Interviewer: A tryptophan sits midway along a strand at the binding site of YtzB, an uncharacterized Bacillus subtilis protein and our target.

The target sequence is: MKLRHLLLGAGLGICTAVVVRQYVMKPYISSEKALRIVKSAFKQRGPIDGSWIYTQPEPYNINGETVQVYKTGITRSAFGELEQYEVMVDAKTGEIVDVIDTIAS

The starting 89-residue minibinder is: NNLSEEDRRILRELAEEVRDALRRRGFPGIRDIRARLDGEYIIFDITFIDQSGRLRVMPVRVPRGASEREVQRALAEAARRNGIRIEFD

Predicted complex (target, then binder):
């Protein structure tokens, strides 16, 4: 009885380790792809003037969790008004996880 | 070796134009831009705060008479060497 439970526990531990390793080992998307994702999302509402990305991911805290993101920026002018945003992209999934308006006074 | 007052004024004006172009494109962390001559080239010394929060200087070299597009390409290449991809749209 105890030996059987120990073997089952070891099997479950191996499966858990495989799942955790697979997530941790998932390759990052390229910074080029991350910037394309951001530009495509913003261009749906009009042209942009320029964009930038740090090519190295950085840690970012969201709702008490820390994820690796690309920090990007978008600049546009709409009817004489300047808009500037910082956009955080999950480095593994390409999901936009935060948008910060950087023009606020 | 010694620049005329007119040459110094032109270099300051060019540095201001580069600063405005980068600011309009949201280039992160710019602190100062100065221009100097190096023979047939203009060197823009761009001082900025990098991703790590450190003060860095990024020199950008263009030939005298470079077009706006040539300057933009040189800026983008220098930024890339410093971990920043910029796209001018």
């Amino acid at each position: 009885m105890k030996l059987r439970h120990l073997l089952l526990g070891a099997g479950l531990g191996i499966c858990t380790a495989v799942v955790v390793r697979q997530y941790v080992m998932k390759p990052y998307i390229s910074s080029e792809k991350a910037l394309r994702i951001v530009k495509s999302a913003f261009k749906q509402r009009g042209p942009i003037d320029g964009s930038w990305i740090y090519t190295q991911p950085e840690p970012y805290n969201i709702n008490g969790e820390t994820v690796q993101v690309y920090k990007t920026g978008i600049t546009r002018s709409a009817f004489g008004e300047l808009e500037q945003y910082e956009v955080m992209v999950d480095a593994k999934t390409g999901e936009i996880v935060d948008v910060i308006d950087t023009i606020a006074s | 070796n010694n620049l005329s007052e007119e040459d110094r004024r032109i270099l300051r004006e060019l540095a201001e134009e580069v600063r405005d172009a980068l600011r309009r494109r949201g280039f992160p962390g710019i602190r100062d831009i100065r221009a100097r001559l190096d023979g047939e080239y203009i060197i823009f010394d761009i001082t900025f705060i990098d991703q790590s929060g450190r003060l860095r200087v990024m020199p950008v070299r263009v030939p005298r008479g470079a077009s706006e597009r040539e300057v933009q390409r040189a800026l983008a290449e220098a930024a890339r060497r410093n971990g920043i991809r910029i796209e001018f749209d």

How do they meet?

Designer: The structures and outcomes here are all computed predictions, not measurements. The binder's fourth strand and flanking loops pair with the target's backbone from Asp49 to Thr55, while binder loops cover target Trp52 and Tyr54.

Interviewer: What does D50Y/Q51L do?

Designer: It is predicted to be very damaging, and the mutant cannot be placed reliably on the target. Binder Asp50, in the second strand, originally just grazes target Tyr54. Loop residue Gln51 rests against that ring and hydrogen-bonds to target Glu58 and the Gln56 backbone. Leucine's side chain cannot make those bonds, but either mutation could be responsible.

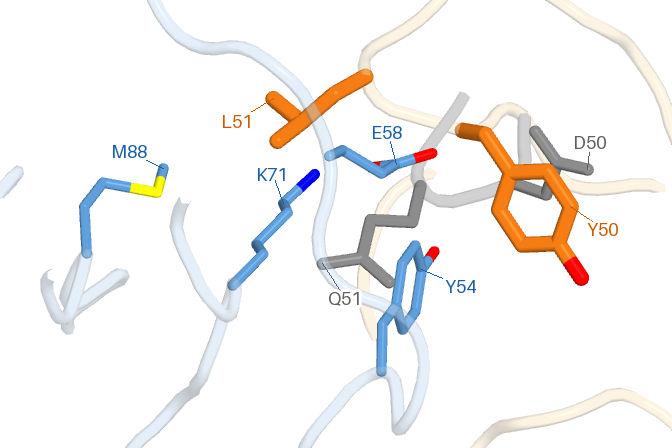
D50Y/Q51L near target Tyr54, Glu58, Lys71 and Met88, with the old binder overlaid on the new pose, old side chains gray, new ones orange and target residues blue. These views use one predicted model apiece and draw its polar contacts as dashes; some don't hold up in repeat predictions, and the text doesn't count them.

Interviewer: And R85I, in the fourth strand?

Designer: This mutant is a better predicted binder and becomes the parent sequence. Isoleucine keeps arginine's backbone bond and packing with target Ile53 and adds contact with Glu32 and Thr55. Its branched, hydrophobic side chain probably suits the paired strands. Binder Arg80 also gains a salt bridge to target Glu32.

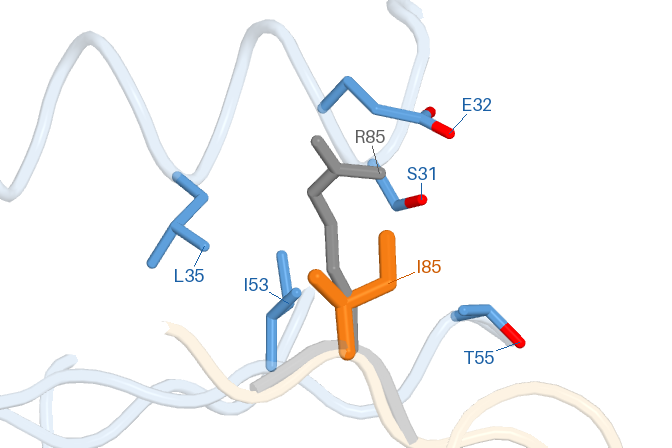
R85I beside target Ser31, Glu32, Leu35, Ile53 and Thr55.

Interviewer: How about N2P/P28N/I33V/L75I?

Designer: It is inferior by the score. Binder loop residue Pro28 lies against target Trp52 and Tyr54, whereas asparagine only brushes Gln84. Binder Phe27 takes up both rings, and Arg23 loses its bond to target Gln84. Losing proline's packing may matter, though the other mutations, which make no lasting target contact, could affect the fold.

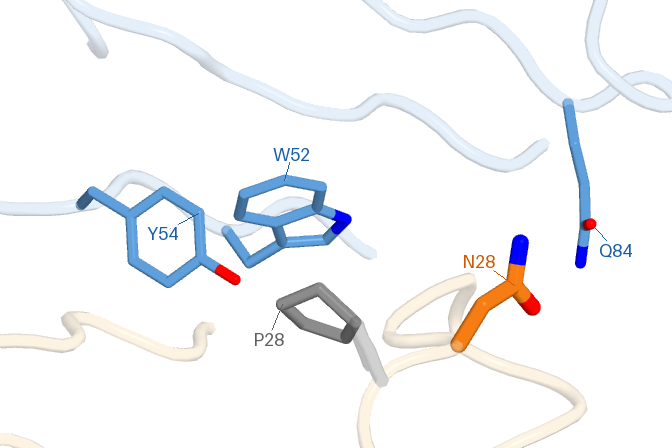
P28N with target Trp52, Tyr54 and Gln84.

Interviewer: What happens with G26N/D45Q/Q51E/I85R?

Designer: It is predicted to destabilize the complex severely, leaving no dependable arrangement. In the parent sequence, Gly26 bonds through its backbone to target Trp52, while Asp45 makes no stable contact. The mutant gives up Ile85 and puts a negative charge where binder Gln51 meets target Glu58. Repulsion is plausible, but no cause is isolated.

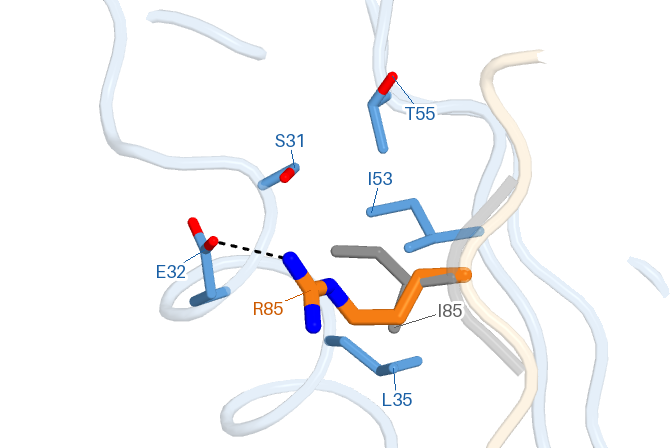
I85R among target Ser31, Glu32, Leu35, Ile53 and Thr55.

Interviewer: And Q51P alone?

Designer: That gives a far poorer predicted binder. Proline still touches target Tyr54 but has no side-chain amide to bond with Gln56 and Glu58, suggesting that this parent sequence relies on those bonds.

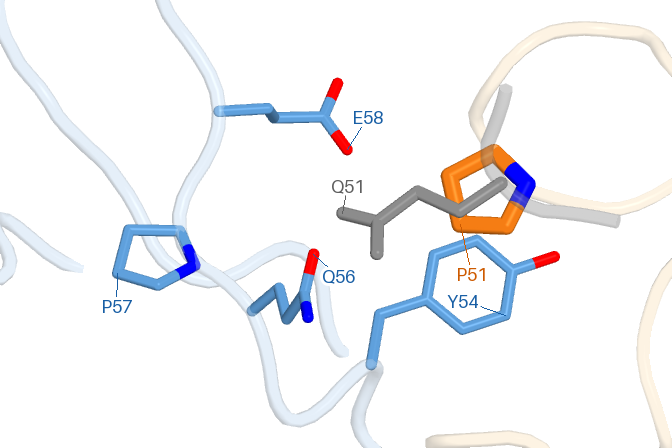
Q51P near target Tyr54, Gln56, Pro57 and Glu58.

Interviewer: What about F27N/D89G?

Designer: The pair is predicted to be very harmful. The binder's terminal Asp89 forms a salt bridge with target Lys39 and leans on Ile48. Glycine offers only backbone bonds, to target Lys39 and Asp49. Binder position 27 skims target Trp52 either way, so the lost charge is a likely contributor, though removing phenylalanine could matter too.

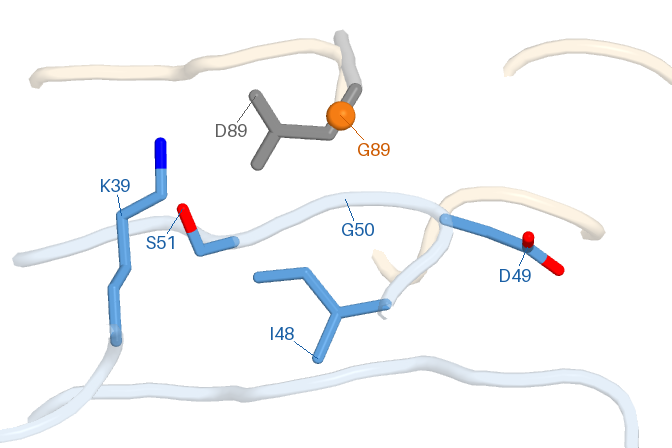
D89G with target Lys39, Ile48, Asp49, Gly50 and Ser51.

Interviewer: R24N, in the first helix?

Designer: It is predicted to be tolerated, with no real gain, so the parent sequence stays. Arginine only grazes target Thr75, Leu82 and Gln84. Asparagine adds a backbone bond to that glutamine, apparently worth little.

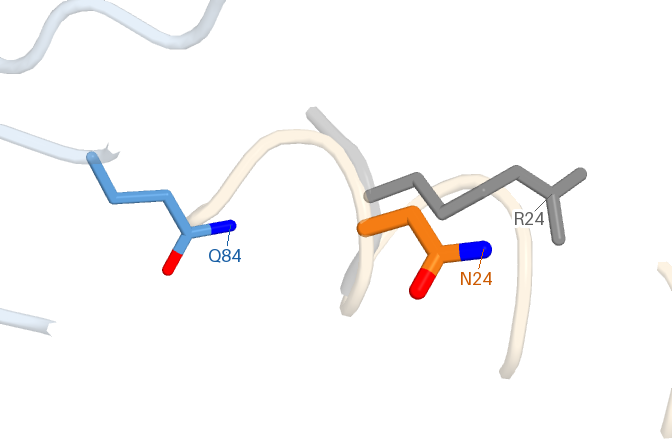
R24N beside target Gln84.

Interviewer: G83Q, in the loop before the fourth strand?

Designer: It is level by the score and is not kept. Glutamine adds contact with target Gln56 and retains glycine's bonds to Thr55. Those use the binder's backbone, which may explain the indifference.

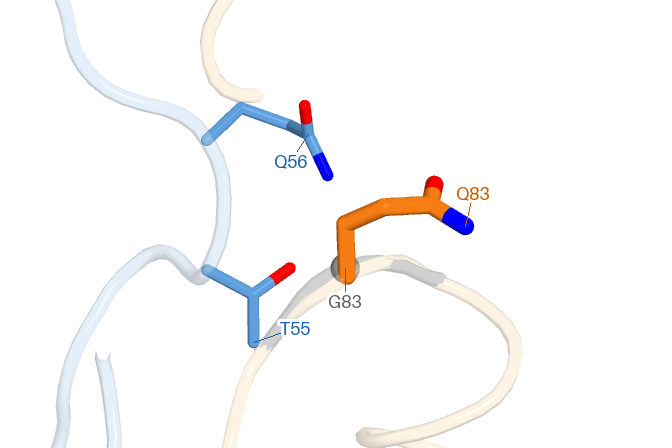
G83Q alongside target Thr55 and Gln56.

Interviewer: How does A15G/R24A/P28D/R64I fare?

Designer: It is a poorer predicted binder. Asp28 trades proline's aromatic packing for a hydrogen bond to target Trp52 and contact with Gln84. The binder also loses its Gly26 bond and Arg80 salt bridge. Its position 24 stays peripheral, and 15 and 64 stay off the interface, although glycine could loosen the first helix. These effects cannot be separated.

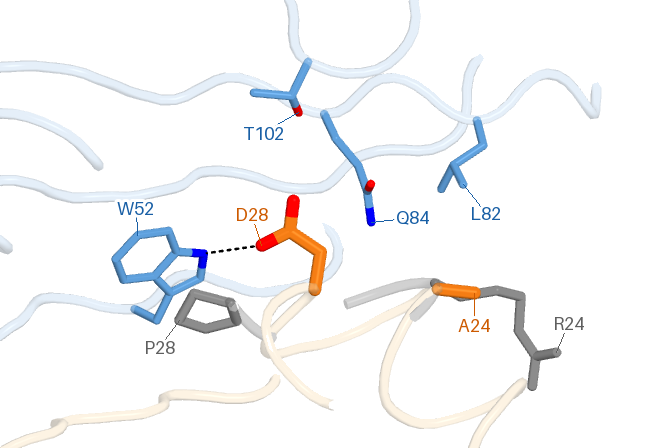
P28D and R24A near target Trp52, Leu82, Gln84 and Thr102, with the old binder overlaid on the new pose.

Interviewer: And P28E/E87N?

Designer: That mutant is far inferior by the score. In the fourth strand, Glu87 pairs with target Lys39 and rests on Leu35. Asparagine loses both, bonding only to target Ser51, and binder Asp89 loses contacts too. Meanwhile, binder Glu28 leaves the aromatic rings and approaches target Glu86, another negative charge. Both mutations may contribute.

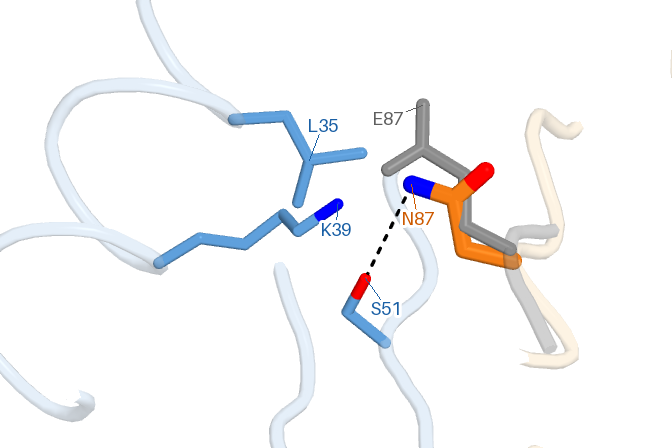
E87N with target Leu35, Lys39 and Ser51.

Interviewer: What of G29M/R64I?

Designer: It is predicted to be advantageous, and both mutations enter the parent sequence. Where glycine has no lasting contact, binder Met29 lies against target Trp52, as Phe27 now does. Binder Ile49 gains a backbone bond to target Tyr54, while Pro28 leaves that ring. Flexible, hydrophobic methionine suits an aromatic surface and seems the likelier cause, since loop position 64 remains off the interface, but neither mutation is tested alone.

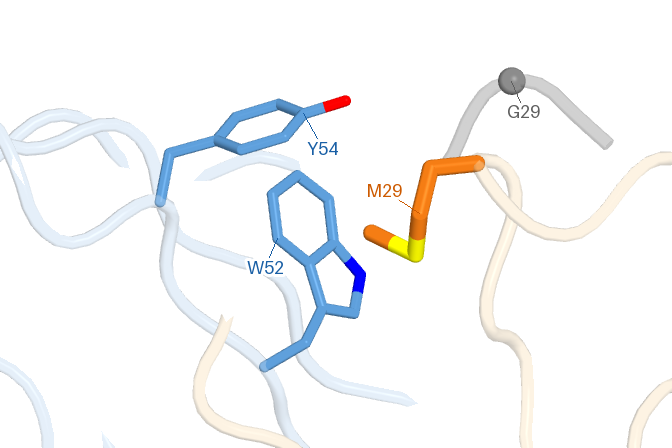
G29M near target Trp52 and Tyr54.

Interviewer: I33V by itself?

Designer: It is predicted to be harmless, but is not carried forward. Neither side chain at this first-strand position engages the target, and both suit a strand.

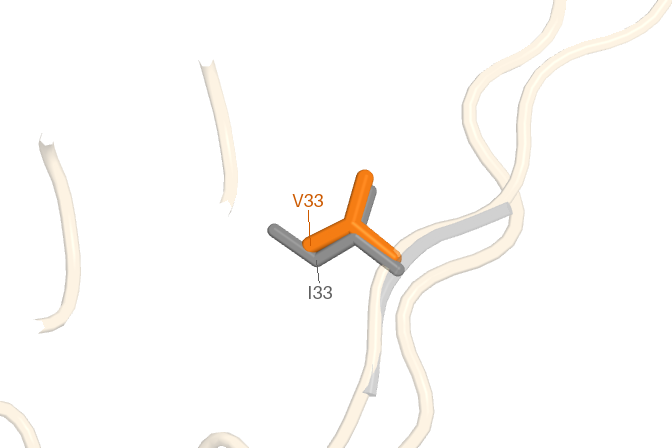
I33V, with no target residue near enough to draw.

Interviewer: And F27V?

Designer: The mutation is predicted to destabilize the complex. Phenylalanine in this binder loop packs against target Trp52, which valine scarcely reaches, probably because it is too short. New backbone bonds to target Gln84 and Thr75 apparently do not compensate.

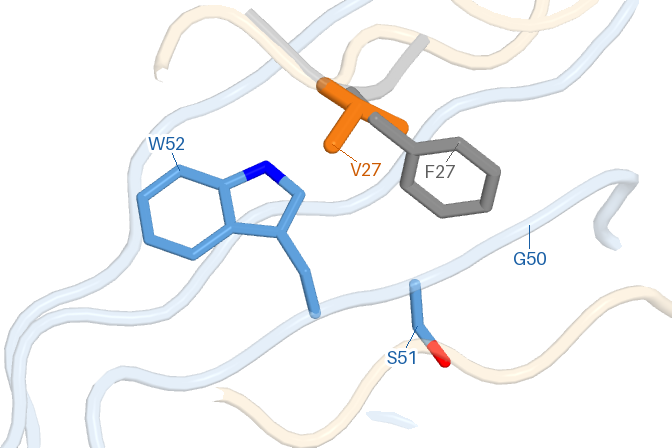
F27V beside target Gly50, Ser51 and Trp52.

Interviewer: What does Q51P/L75I do?

Designer: It is predicted to be tolerated, leaving the parent sequence unchanged. Proline again keeps target Tyr54 and loses the bonds to Gln56 and Glu58, this time without the heavy penalty. Binder position 75, in the second helix, stays off the interface, while Ile86 gains contact with target Trp52. Extra packing around that tryptophan may make the bonds dispensable, or L75I may compensate.

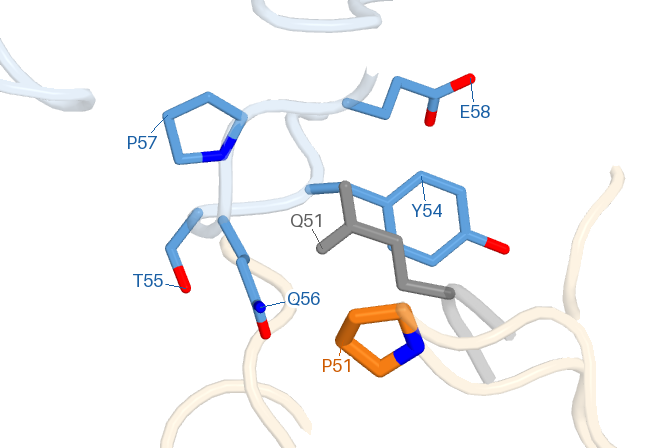
Q51P with target Tyr54, Thr55, Gln56, Pro57 and Glu58.

Interviewer: How about R24A/I33V?

Designer: It is an equivalent predicted binder and is not adopted. Alanine, like arginine, only brushes target Thr75 and Leu82, and binder Val33 again makes no stable contact.

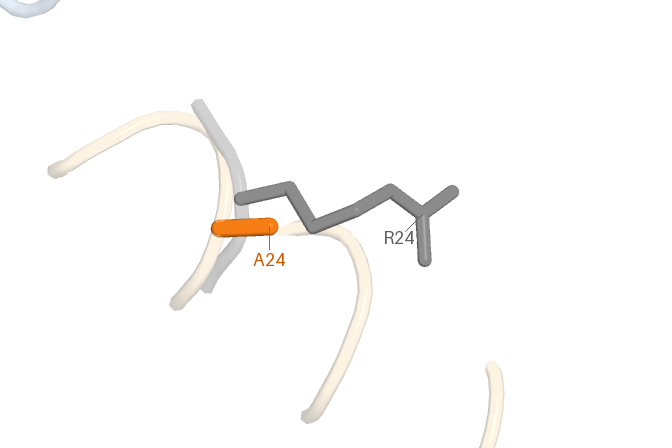
R24A, with no target residue within drawing range.

Interviewer: And E16R/R19Y/P28N/L75I?

Designer: It is predicted to be slightly helpful and becomes the parent sequence. Binder Asn28 exchanges proline's contact with target Trp52 for a hydrogen bond to Gln84, and binder Phe27 gains contact with target Ser51. Unlike the earlier P28N mutant, this one has Met29 on the tryptophan, perhaps freeing position 28 for a polar role. The other mutations make no lasting target contact but could share the credit.

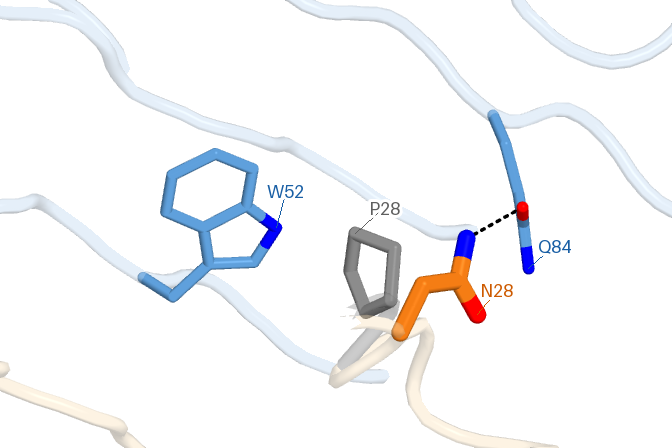
P28N near target Trp52 and Gln84.

Interviewer: Which design is best overall?

Designer: That one, a far better predicted binder than the start. It carries E16R/R19Y/P28N/G29M/R64I/L75I/R85I.

Its sequence is: NNLSEEDRRILRELAREVYDALRRRGFNMIRDIRARLDGEYIIFDITFIDQSGRLRVMPVRVPIGASEREVQRAIAEAARRNGIIIEFD

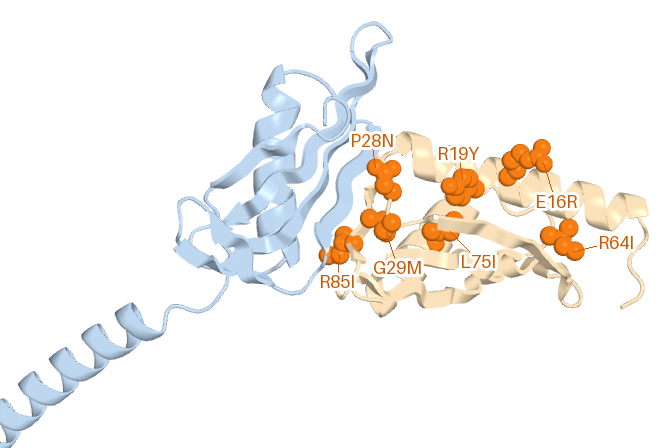
The whole final complex, with the target pale blue, the binder pale orange and side chains that differ from the start as orange spheres.

Interviewer: So what does this target want from a binder?

Designer: The predictions favor backbone pairing along binder positions 83 to 89, with a branched hydrophobic residue at 85 and acidic residues at 87 and 89 facing target Lys39. They favor large hydrophobic side chains at binder positions 27 and 29 against target Trp52. Glutamine is the safest choice at binder position 51, while 24, 33 and 83 accept the substitutions seen here.

They argue against shrinking binder Phe27 and, less certainly, against acids at 28 or removing the charges at 87 and 89. Pro51 and Asn28 appear acceptable only in binders that already carry G29M/R64I, so both need judging in context.